The target is a DUF7700 domain-containing protein from a Poribacteria bacterium.

Target sequence: MANQKHDLVEYPIQDNVRLEAYWRDDAGGRGPAASLYVYDDEIMRFDCFGSDNGHCHFNLRQTRGRRWMYPEGSFQDHIQQSLFDLRTNLNFCLQTHQDERVQEVQIERESLEQAAQQVEAHLLVLADKLQHDIT

Starting antibody Fv, numbered sequentially along each chain: VH: EVQLVESGGGLVQPGGSLRLSCAASGFTFSDYDMVWVRQAPGKGLEWVAFINKDGDNKYYADTMKGRFTISRDNSKNTLYLQMNSLRAEDTAVYYCTREDDRNNSLDVWGQGTLVTVSS VL: DIQMTQSPSSLSASVGDRVTITCSASSSIIFLYWYQQKPGKSPKPWIYRATYLQSGVPSRFSGSGSGTDFTLTISSLQPEDFATYYCQHAFGLTDTFGQGTKVEIK

Predicted structure:
């Protein structure tokens, strides 16, 4: 595959845990996106594509990239929903992951919150950029 | 007109085998993940098995693991459940269900086929 | 294993009553669904992702909750609401139904 991540910024949370914020444009949609990695495995991905194309993925390898669609909305609506999912659903993804190392990760909540705020800020900048580029 | 129609149920002795079929119509079968759910007489719903749209990812409830095999033939629009080593507690109505591709609910159900395991 | 416990197991209520059914998970879950089943019929999807009504479901129904505790509420019970309601945890691995709540109309 060609490079799918544009304007990528990485936000470390703790050892072996990071967030990434970027935008992508592929056959499934175009928009701001974020990924959470644990031991270089993609645990969560948020495709904040707006319209009726926004969706998320959890434990991508073991669910084979299954999509959970967001209600129709703006880039900003999908970003807000994604940050809610990140904050509320991460522990479930960890405890149900097949890799025992992932199951044992304890997320430092203040570090996660700091990274989540930075990711949100970057995704909102990207949403504004992408809205101005739609013509 | 979206329909799922189960068949292959019947009376079988403990330790026996049975193959259930589910014929799909009115939608593009190969676009949807599918689930078997069962319901013992007078009892609640029990999830049995899942198969993804391509047929290469399958999951089973613990009590069925090793005894049941879910499969699909997308060219025939048909879902299957092979049941081996049947026990009395497998007596139930077996439902074929479709998973909605946007909200993941089980949005289409067949009428079910009764499997009775009795000596 | 995540276990789903519904409460109550059955109830009787009068037309016009407010009815609340609960569903509790043994640990935090992401997606919860509700199904309605009338006697002798196959289940129907009713509420998806805890709060969204399926097409055709009357607005007197609502769903709420997150984490481990979820509710289905009928604001004014109607005779056609006589059914058993099931909650379901779904994530795409192994899914689990609650035991069901039977609603009877007096």

All structures and outcomes described here are computed predictions, plausible but unverified by measurement.

## Round 1: Heavy 104 and light 27

The mutations are isoleucine in place of heavy Asn104 and glycine in place of light Ser27. Asn104, in CDR-H3, rests against target Arg66 and Trp68 and hydrogen-bonds to the latter; Ser27 makes no lasting contact.

Following these mutations, the complex is predicted to be less stable, and the starting design remains the reference. The variant cannot be placed reliably on the target. Losing a polar side chain at the interface is a plausible cause, although glycine may also loosen CDR-L1.

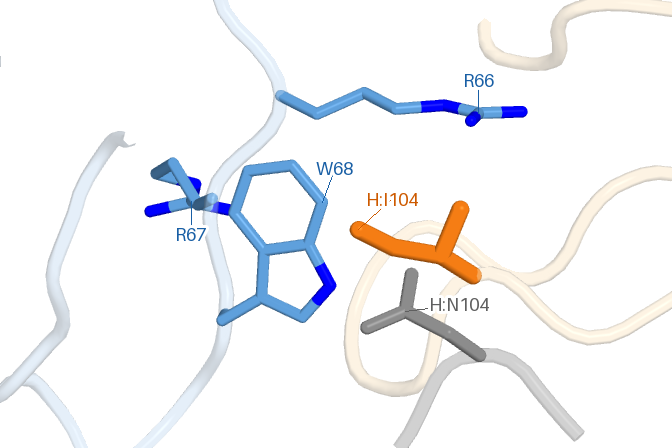
Isoleucine (orange) in place of heavy Asn104 (gray), with target Arg66, Arg67 and Trp68 (blue). Only one of the repeated predictions is pictured each time, with dashes for its possible hydrogen bonds; some don't hold up in repeat predictions, and the text doesn't count them.

## Round 2: Light 29 and 31

In CDR-L1, valine goes in place of light Ile29, which grazes target Phe92, and methionine in place of light Phe31, which lies against target Phe58 and Trp68.

Predicted affinity roughly matches the reference, which is retained. Val29 brushes target Asn89, and Met31 keeps only Trp68. Heavy Asn104 loses its hydrogen bond, while heavy Phe50 meets target Arg66 and light Arg49 meets target Tyr70. These gains and losses may cancel.

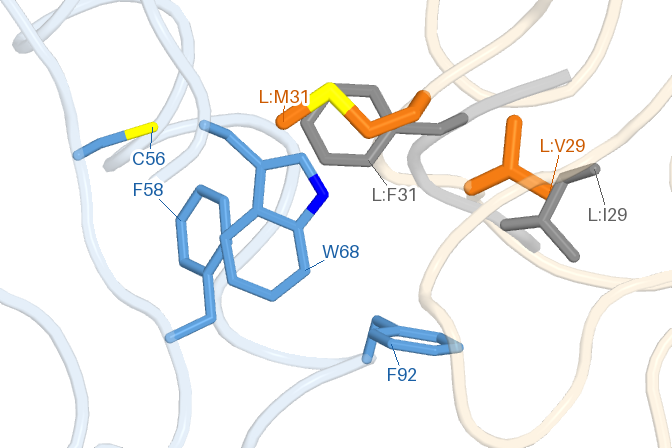
Methionine in place of light Phe31 and valine in place of light Ile29, with target Cys56, Phe58, Trp68 and Phe92.

## Round 3: Heavy 56 and 102

This round puts asparagine in place of heavy Asp56, at the edge of target Arg64, and isoleucine in place of heavy Arg102. The arginine lies against target Met69 and hydrogen-bonds to the backbone there and at target Asp52.

Against the reference, the variant is predicted to be a far poorer binder and is discarded. Its binding position is uncertain. Removing a negative charge near Arg64 could be costly, as could putting a β-branched residue in CDR-H3.

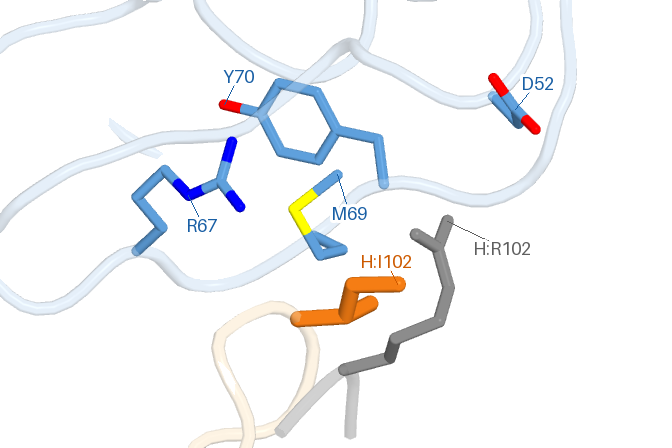
Isoleucine in place of heavy Arg102, with target Asp52, Arg67, Met69 and Tyr70.

## Round 4: Light 91 and 93

CDR-L3 receives arginine in place of light Phe91 and isoleucine in place of light Leu93. Phe91 sits against target Phe58, Trp68 and Phe92, while Leu93 skims target Gln62 and Thr96.

With this pair, modelled binding drops sharply, and the reference stands. No dependable arrangement of the complex emerges. Arginine is the likelier cause, since burying a charge among aromatic rings means stripping away its water.

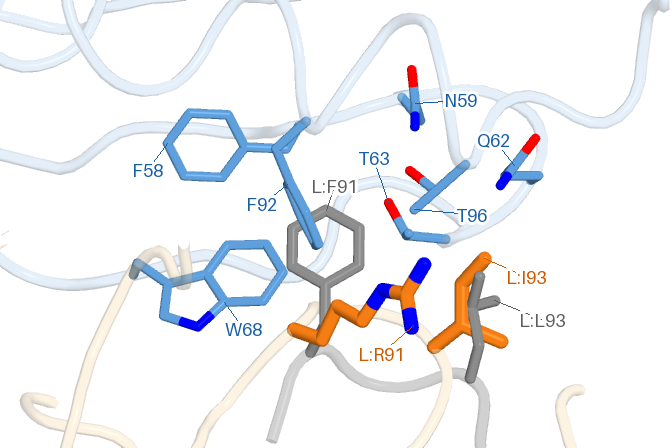
Arginine in place of light Phe91 and isoleucine in place of light Leu93, with target residues including Phe58, Trp68, Phe92 and Thr96.

## Round 5: Light 30 and 92

Here threonine is in place of light Ile30, which contacts target Phe58, Asn89 and Phe92, and valine is in place of light Gly92, which grazes target Arg66.

In their presence, predicted binding appears enhanced, and the variant becomes the reference. Thr30 lies against target Phe84 and hydrogen-bonds to Thr88 and Asn89 on the same helix. Val92 lightly touches target Phe58, Thr63, Arg66, Trp68 and Thr96. Threonine's hydroxyl probably suits the partly polar helix, and valine may fill empty space; either could supply the gain.

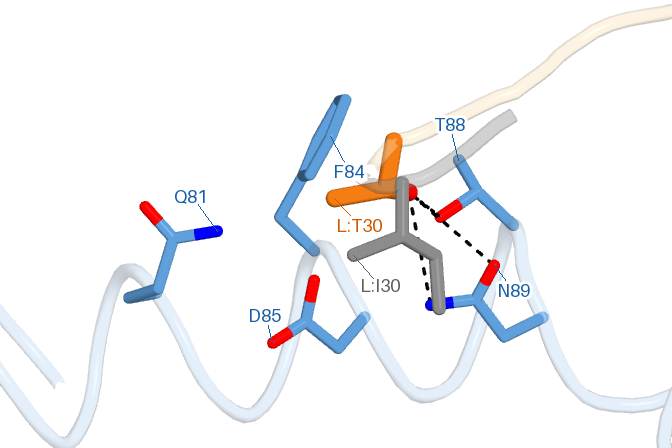
Threonine in place of light Ile30, with the old binder laid onto the new pose, beside target Gln81, Phe84, Asp85, Thr88 and Asn89.

## Round 6: Heavy 33 and 102

The mutations are glutamate in place of heavy Asp33, now salt-bridged to target Arg66, and leucine in place of heavy Arg102, which contacts target Asp52 and Met69.

The pair is predicted to be favorable for binding, and both enter the reference. Their own contacts do not explain this: Glu33 only grazes Arg66, and Leu102 only grazes target Asp52, Met69 and Tyr70. The benefit may be indirect, as heavy Asn104 gains a hydrogen bond to the Met69 backbone and light Thr30 gains one to target Asp85.

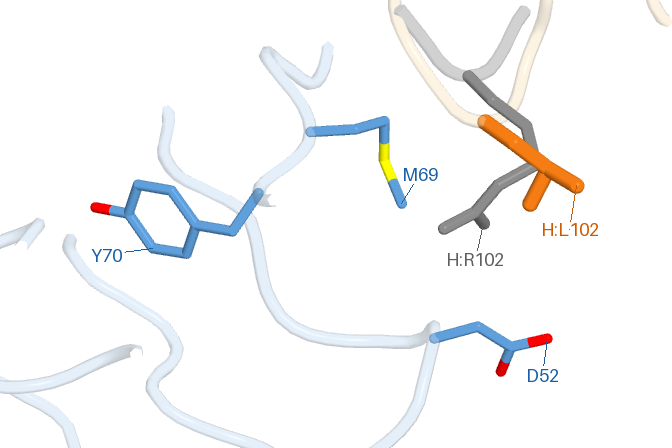
Leucine in place of heavy Arg102, with target Asp52, Met69 and Tyr70.

## Round 7: Heavy 57 and 59

CDR-H2 takes aspartate in place of heavy Asn57 and proline in place of heavy Tyr59. Both original residues hydrogen-bond to the backbone of target Gln62, and Asn57 also leans on target Arg64.

Following these mutations, the modelled complex is much less stable, so neither is kept. Both bonds vanish: Asp57 merely brushes target Gln62 and Thr63, and Pro59 has no persistent contact. A backbone carbonyl needs a hydrogen-bond donor, which neither new side chain offers.

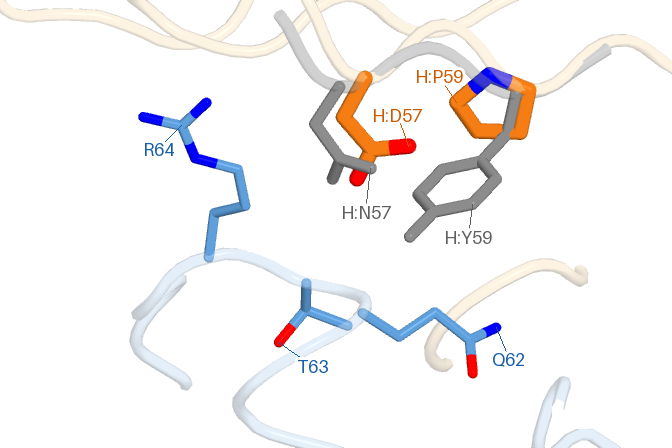
Aspartate in place of heavy Asn57 and proline in place of heavy Tyr59, with target Gln62, Thr63 and Arg64.

## Round 8: Heavy 52 and light 30

This variant has arginine in place of heavy Asn52, which skims target Arg64, and lysine in place of light Thr30. The threonine contacts target Phe84 and Thr88 and hydrogen-bonds to Asp85 and Asn89.

Predicted affinity falls far below the reference, which stays. The variant has no well-defined placement. Lysine may be too long for threonine's niche, and the new arginine may repel Arg64.

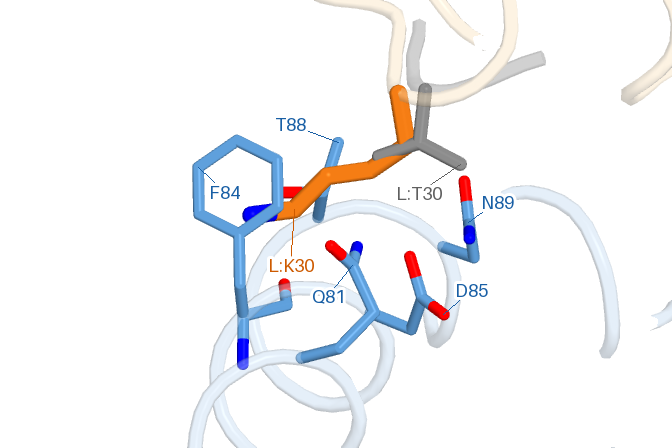
Lysine in place of light Thr30, with the variant laid onto the earlier design's pose, beside target Gln81, Phe84, Asp85, Thr88 and Asn89.

## Round 9: Light 28 and 52

Tyrosine goes in place of light Ser28, which grazes target Thr88, and leucine in place of light Tyr52, which rests on target Pro71.

Against the reference, this is predicted to be a much poorer binder and is dropped. Leu52 still meets Pro71, but Tyr28 finds no stable partner. Light Val92 gains a backbone hydrogen bond to target Arg66 but leaves Trp68, and light Thr30 loses its bond to target Asp85. A bulky residue at 28 may disturb CDR-L1.

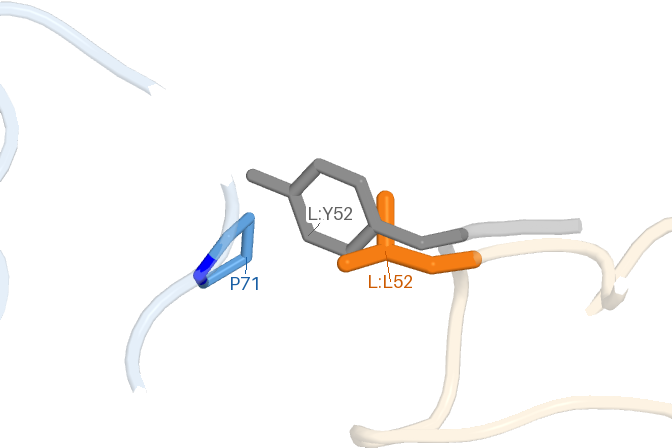
Leucine in place of light Tyr52, with target Pro71.

## Round 10: Light 28 and 52 again

Leucine in place of light Tyr52, the partner of target Pro71, is now paired with proline in place of light Ser28, near target Thr88.

Modelled binding drops, and the reference is unchanged. Pro28 makes no lasting contact, Leu52 keeps Pro71, and light Val92 loses target Phe92. The smaller loss than in round 9 suggests that position 28 tolerates proline better than tyrosine. The shared leucine may also cost something, since aromatic rings stack well against proline.

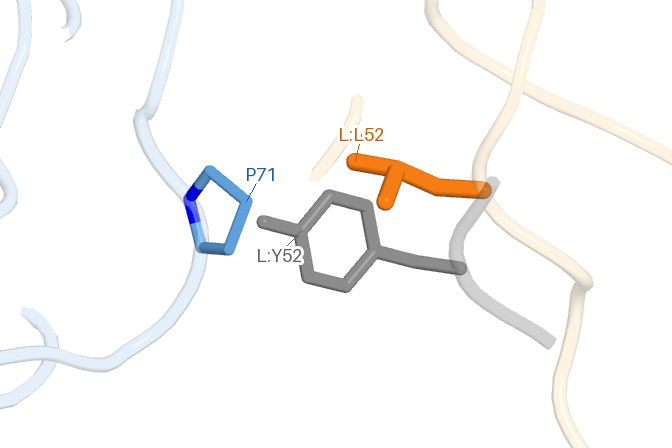
Leucine in place of light Tyr52, beside target Pro71.

## Round 11: Heavy 33 and light 30

The mutations are aspartate in place of heavy Glu33, which grazes target Arg66, and glycine in place of light Thr30, which holds the target helix from Phe84 to Asn89.

In their presence, predicted binding appears greatly diminished, and both are rejected. Asp33 also only grazes Arg66, while Gly30 retains just a backbone hydrogen bond to Asn89. Losing threonine's hydroxyl and methyl groups is the more evident explanation.

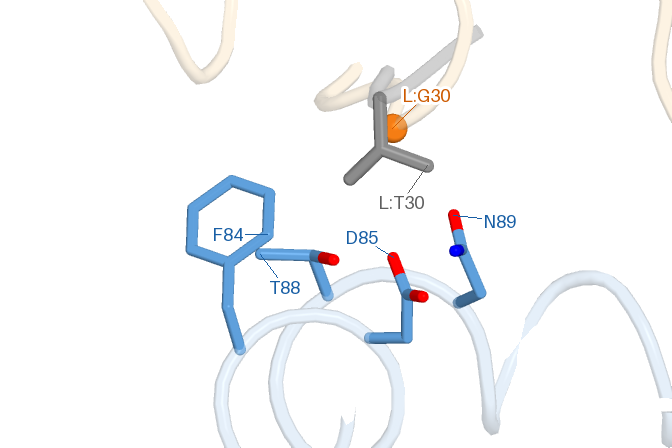
Glycine in place of light Thr30, with target Phe84, Asp85, Thr88 and Asn89.

## Round 12: Heavy 57 and 59 again

Aspartate in place of heavy Asn57 now accompanies asparagine in place of heavy Tyr59, changing both residues that bond to the target Gln62 backbone.

The combination is predicted to be strongly unfavorable for binding, and the reference holds. Asp57 again only brushes target Gln62 and Thr63. Asn59 can donate a hydrogen bond but makes no steady contact, probably because it is too short. The shared aspartate could account for much of the loss here and in round 7.

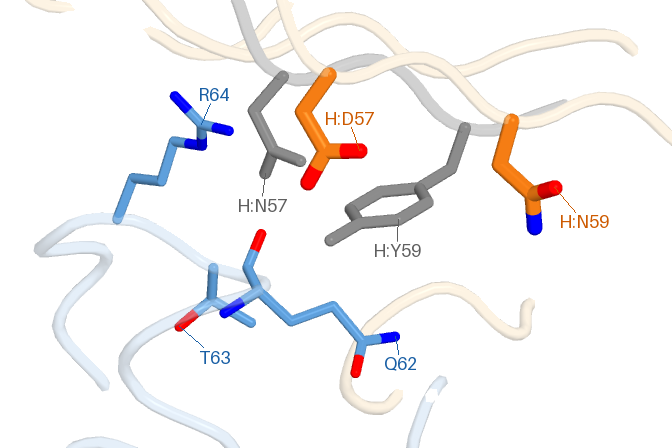
Aspartate in place of heavy Asn57 and asparagine in place of heavy Tyr59, with target Gln62, Thr63 and Arg64.

## Round 13: Heavy 101 and light 91

Leucine goes in place of both heavy Asp101 and light Phe91. Asp101 skims target Arg67 and Met69; Phe91 now contacts target Phe58, Trp68, Asn89, Phe92 and Cys93.

Following these mutations, the complex is predicted to be more stable, and the variant becomes the reference. Leu101 grazes Met69, and Leu91 keeps every partner except Cys93. Light Phe31 gains target Cys56, and light Val92 settles against Phe58. A smaller hydrophobic residue at 91 may let its neighbors approach, though Leu101 could also contribute.

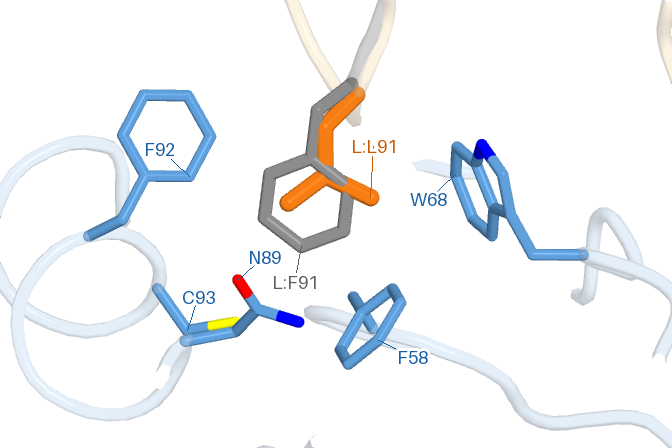
Leucine in place of light Phe91, with target Phe58, Trp68, Asn89, Phe92 and Cys93.

## Round 14: Heavy 102 and light 93

This round has arginine in place of heavy Leu102, which lightly touches target Asp52, Met69 and Tyr70, and glutamate in place of light Leu93, which rests on target Thr96.

Predicted affinity decreases greatly, so the reference is kept. Arg102 forms hydrogen bonds with the backbone of all three neighbors, and Glu93 still meets Thr96. However, heavy Asn104 loses its bond to Met69, and light Thr30 loses target Asp85. Mirroring round 6, arginine may make its contacts at the expense of others, although partly burying glutamate could also be costly.

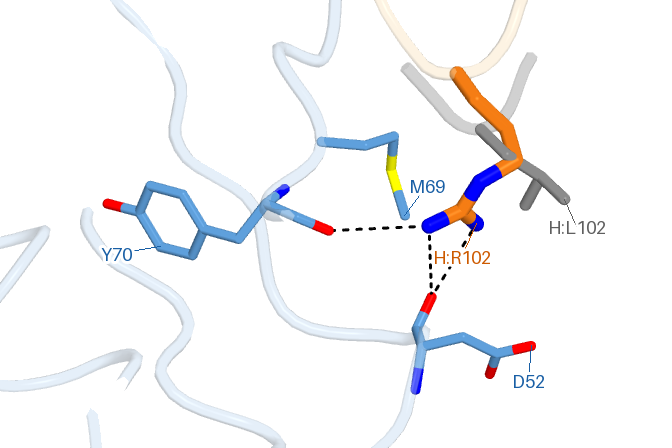
Arginine in place of heavy Leu102, with target Asp52, Met69 and Tyr70.

## Round 15: Heavy 59 and 103

The mutations are glutamine in place of heavy Tyr59, now only grazing target Gln62 and Thr63, and leucine in place of heavy Asn103, which skims target Met69.

Against the reference, the variant is predicted to be a far poorer binder and is set aside. Gln59 brushes Gln62, Leu103 has no lasting contact, light Arg49 loses target Pro71, and light Ile2 gains target Phe92. These modest changes do not explain so large a loss.

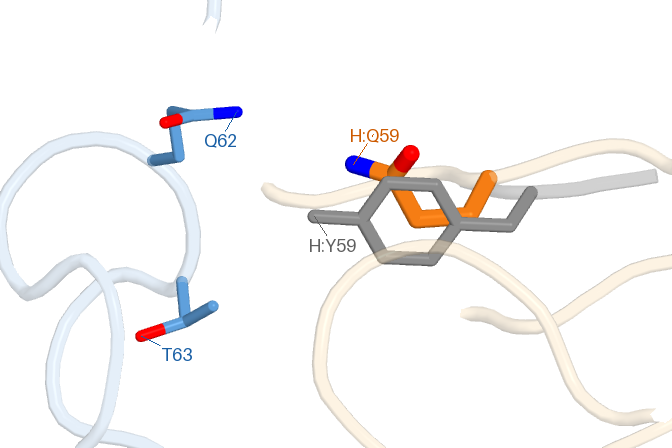
Glutamine in place of heavy Tyr59, with target Gln62 and Thr63.

## What the predictions favor

The best design comes from round 13 and carries heavy Glu33, Leu101 and Leu102 with light Thr30, Leu91 and Val92. It is predicted to bind far better than the start, with a confidently modelled interface.

Final sequence: VH: EVQLVESGGGLVQPGGSLRLSCAASGFTFSDYEMVWVRQAPGKGLEWVAFINKDGDNKYYADTMKGRFTISRDNSKNTLYLQMNSLRAEDTAVYYCTREDLLNNSLDVWGQGTLVTVSS VL: DIQMTQSPSSLSASVGDRVTITCSASSSITFLYWYQQKPGKSPKPWIYRATYLQSGVPSRFSGSGSGTDFTLTISSLQPEDFATYYCQHALVLTDTFGQGTKVEIK

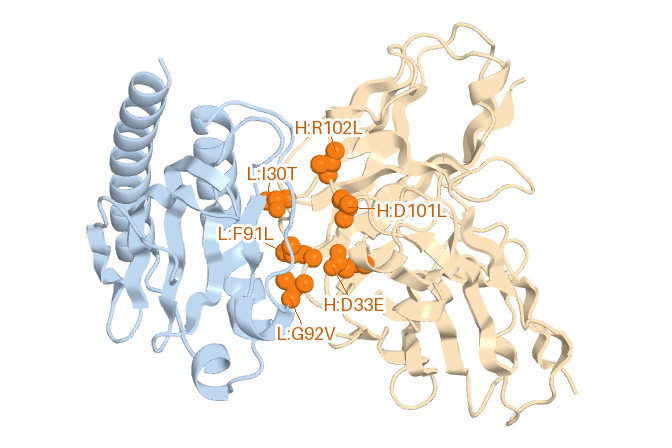
The final complex, with the target pale blue, the binder pale orange and side chains that differ from the start as orange spheres.

The predictions favor hydrophobic side chains against target Phe58, Trp68 and Phe92, supplied by light Phe31, Leu91 and Val92. They favor a small polar residue, light Thr30, against the helix bearing target Asp85 and Asn89. Light Arg49 also forms a salt bridge with Asp85, and light Tyr48 and Tyr52 cover target Pro71.

On the heavy chain, acidic Asp56 and Glu99 pair with target Arg64 and Arg66, respectively. Asn57 and Asn104 hydrogen-bond to the target backbone, the first at Gln62 and the second at Arg67 and Met69. Leucines at heavy 101 and 102 fit beside Met69, despite touching it only lightly.

Because every mutation was tested in a pair, the cautions are inferences. The predictions argue against charge at light 91 or 93, lysine or glycine at light 30, replacing light Tyr52 or heavy Tyr59, and giving up the amides of heavy Asn57 and Asn104.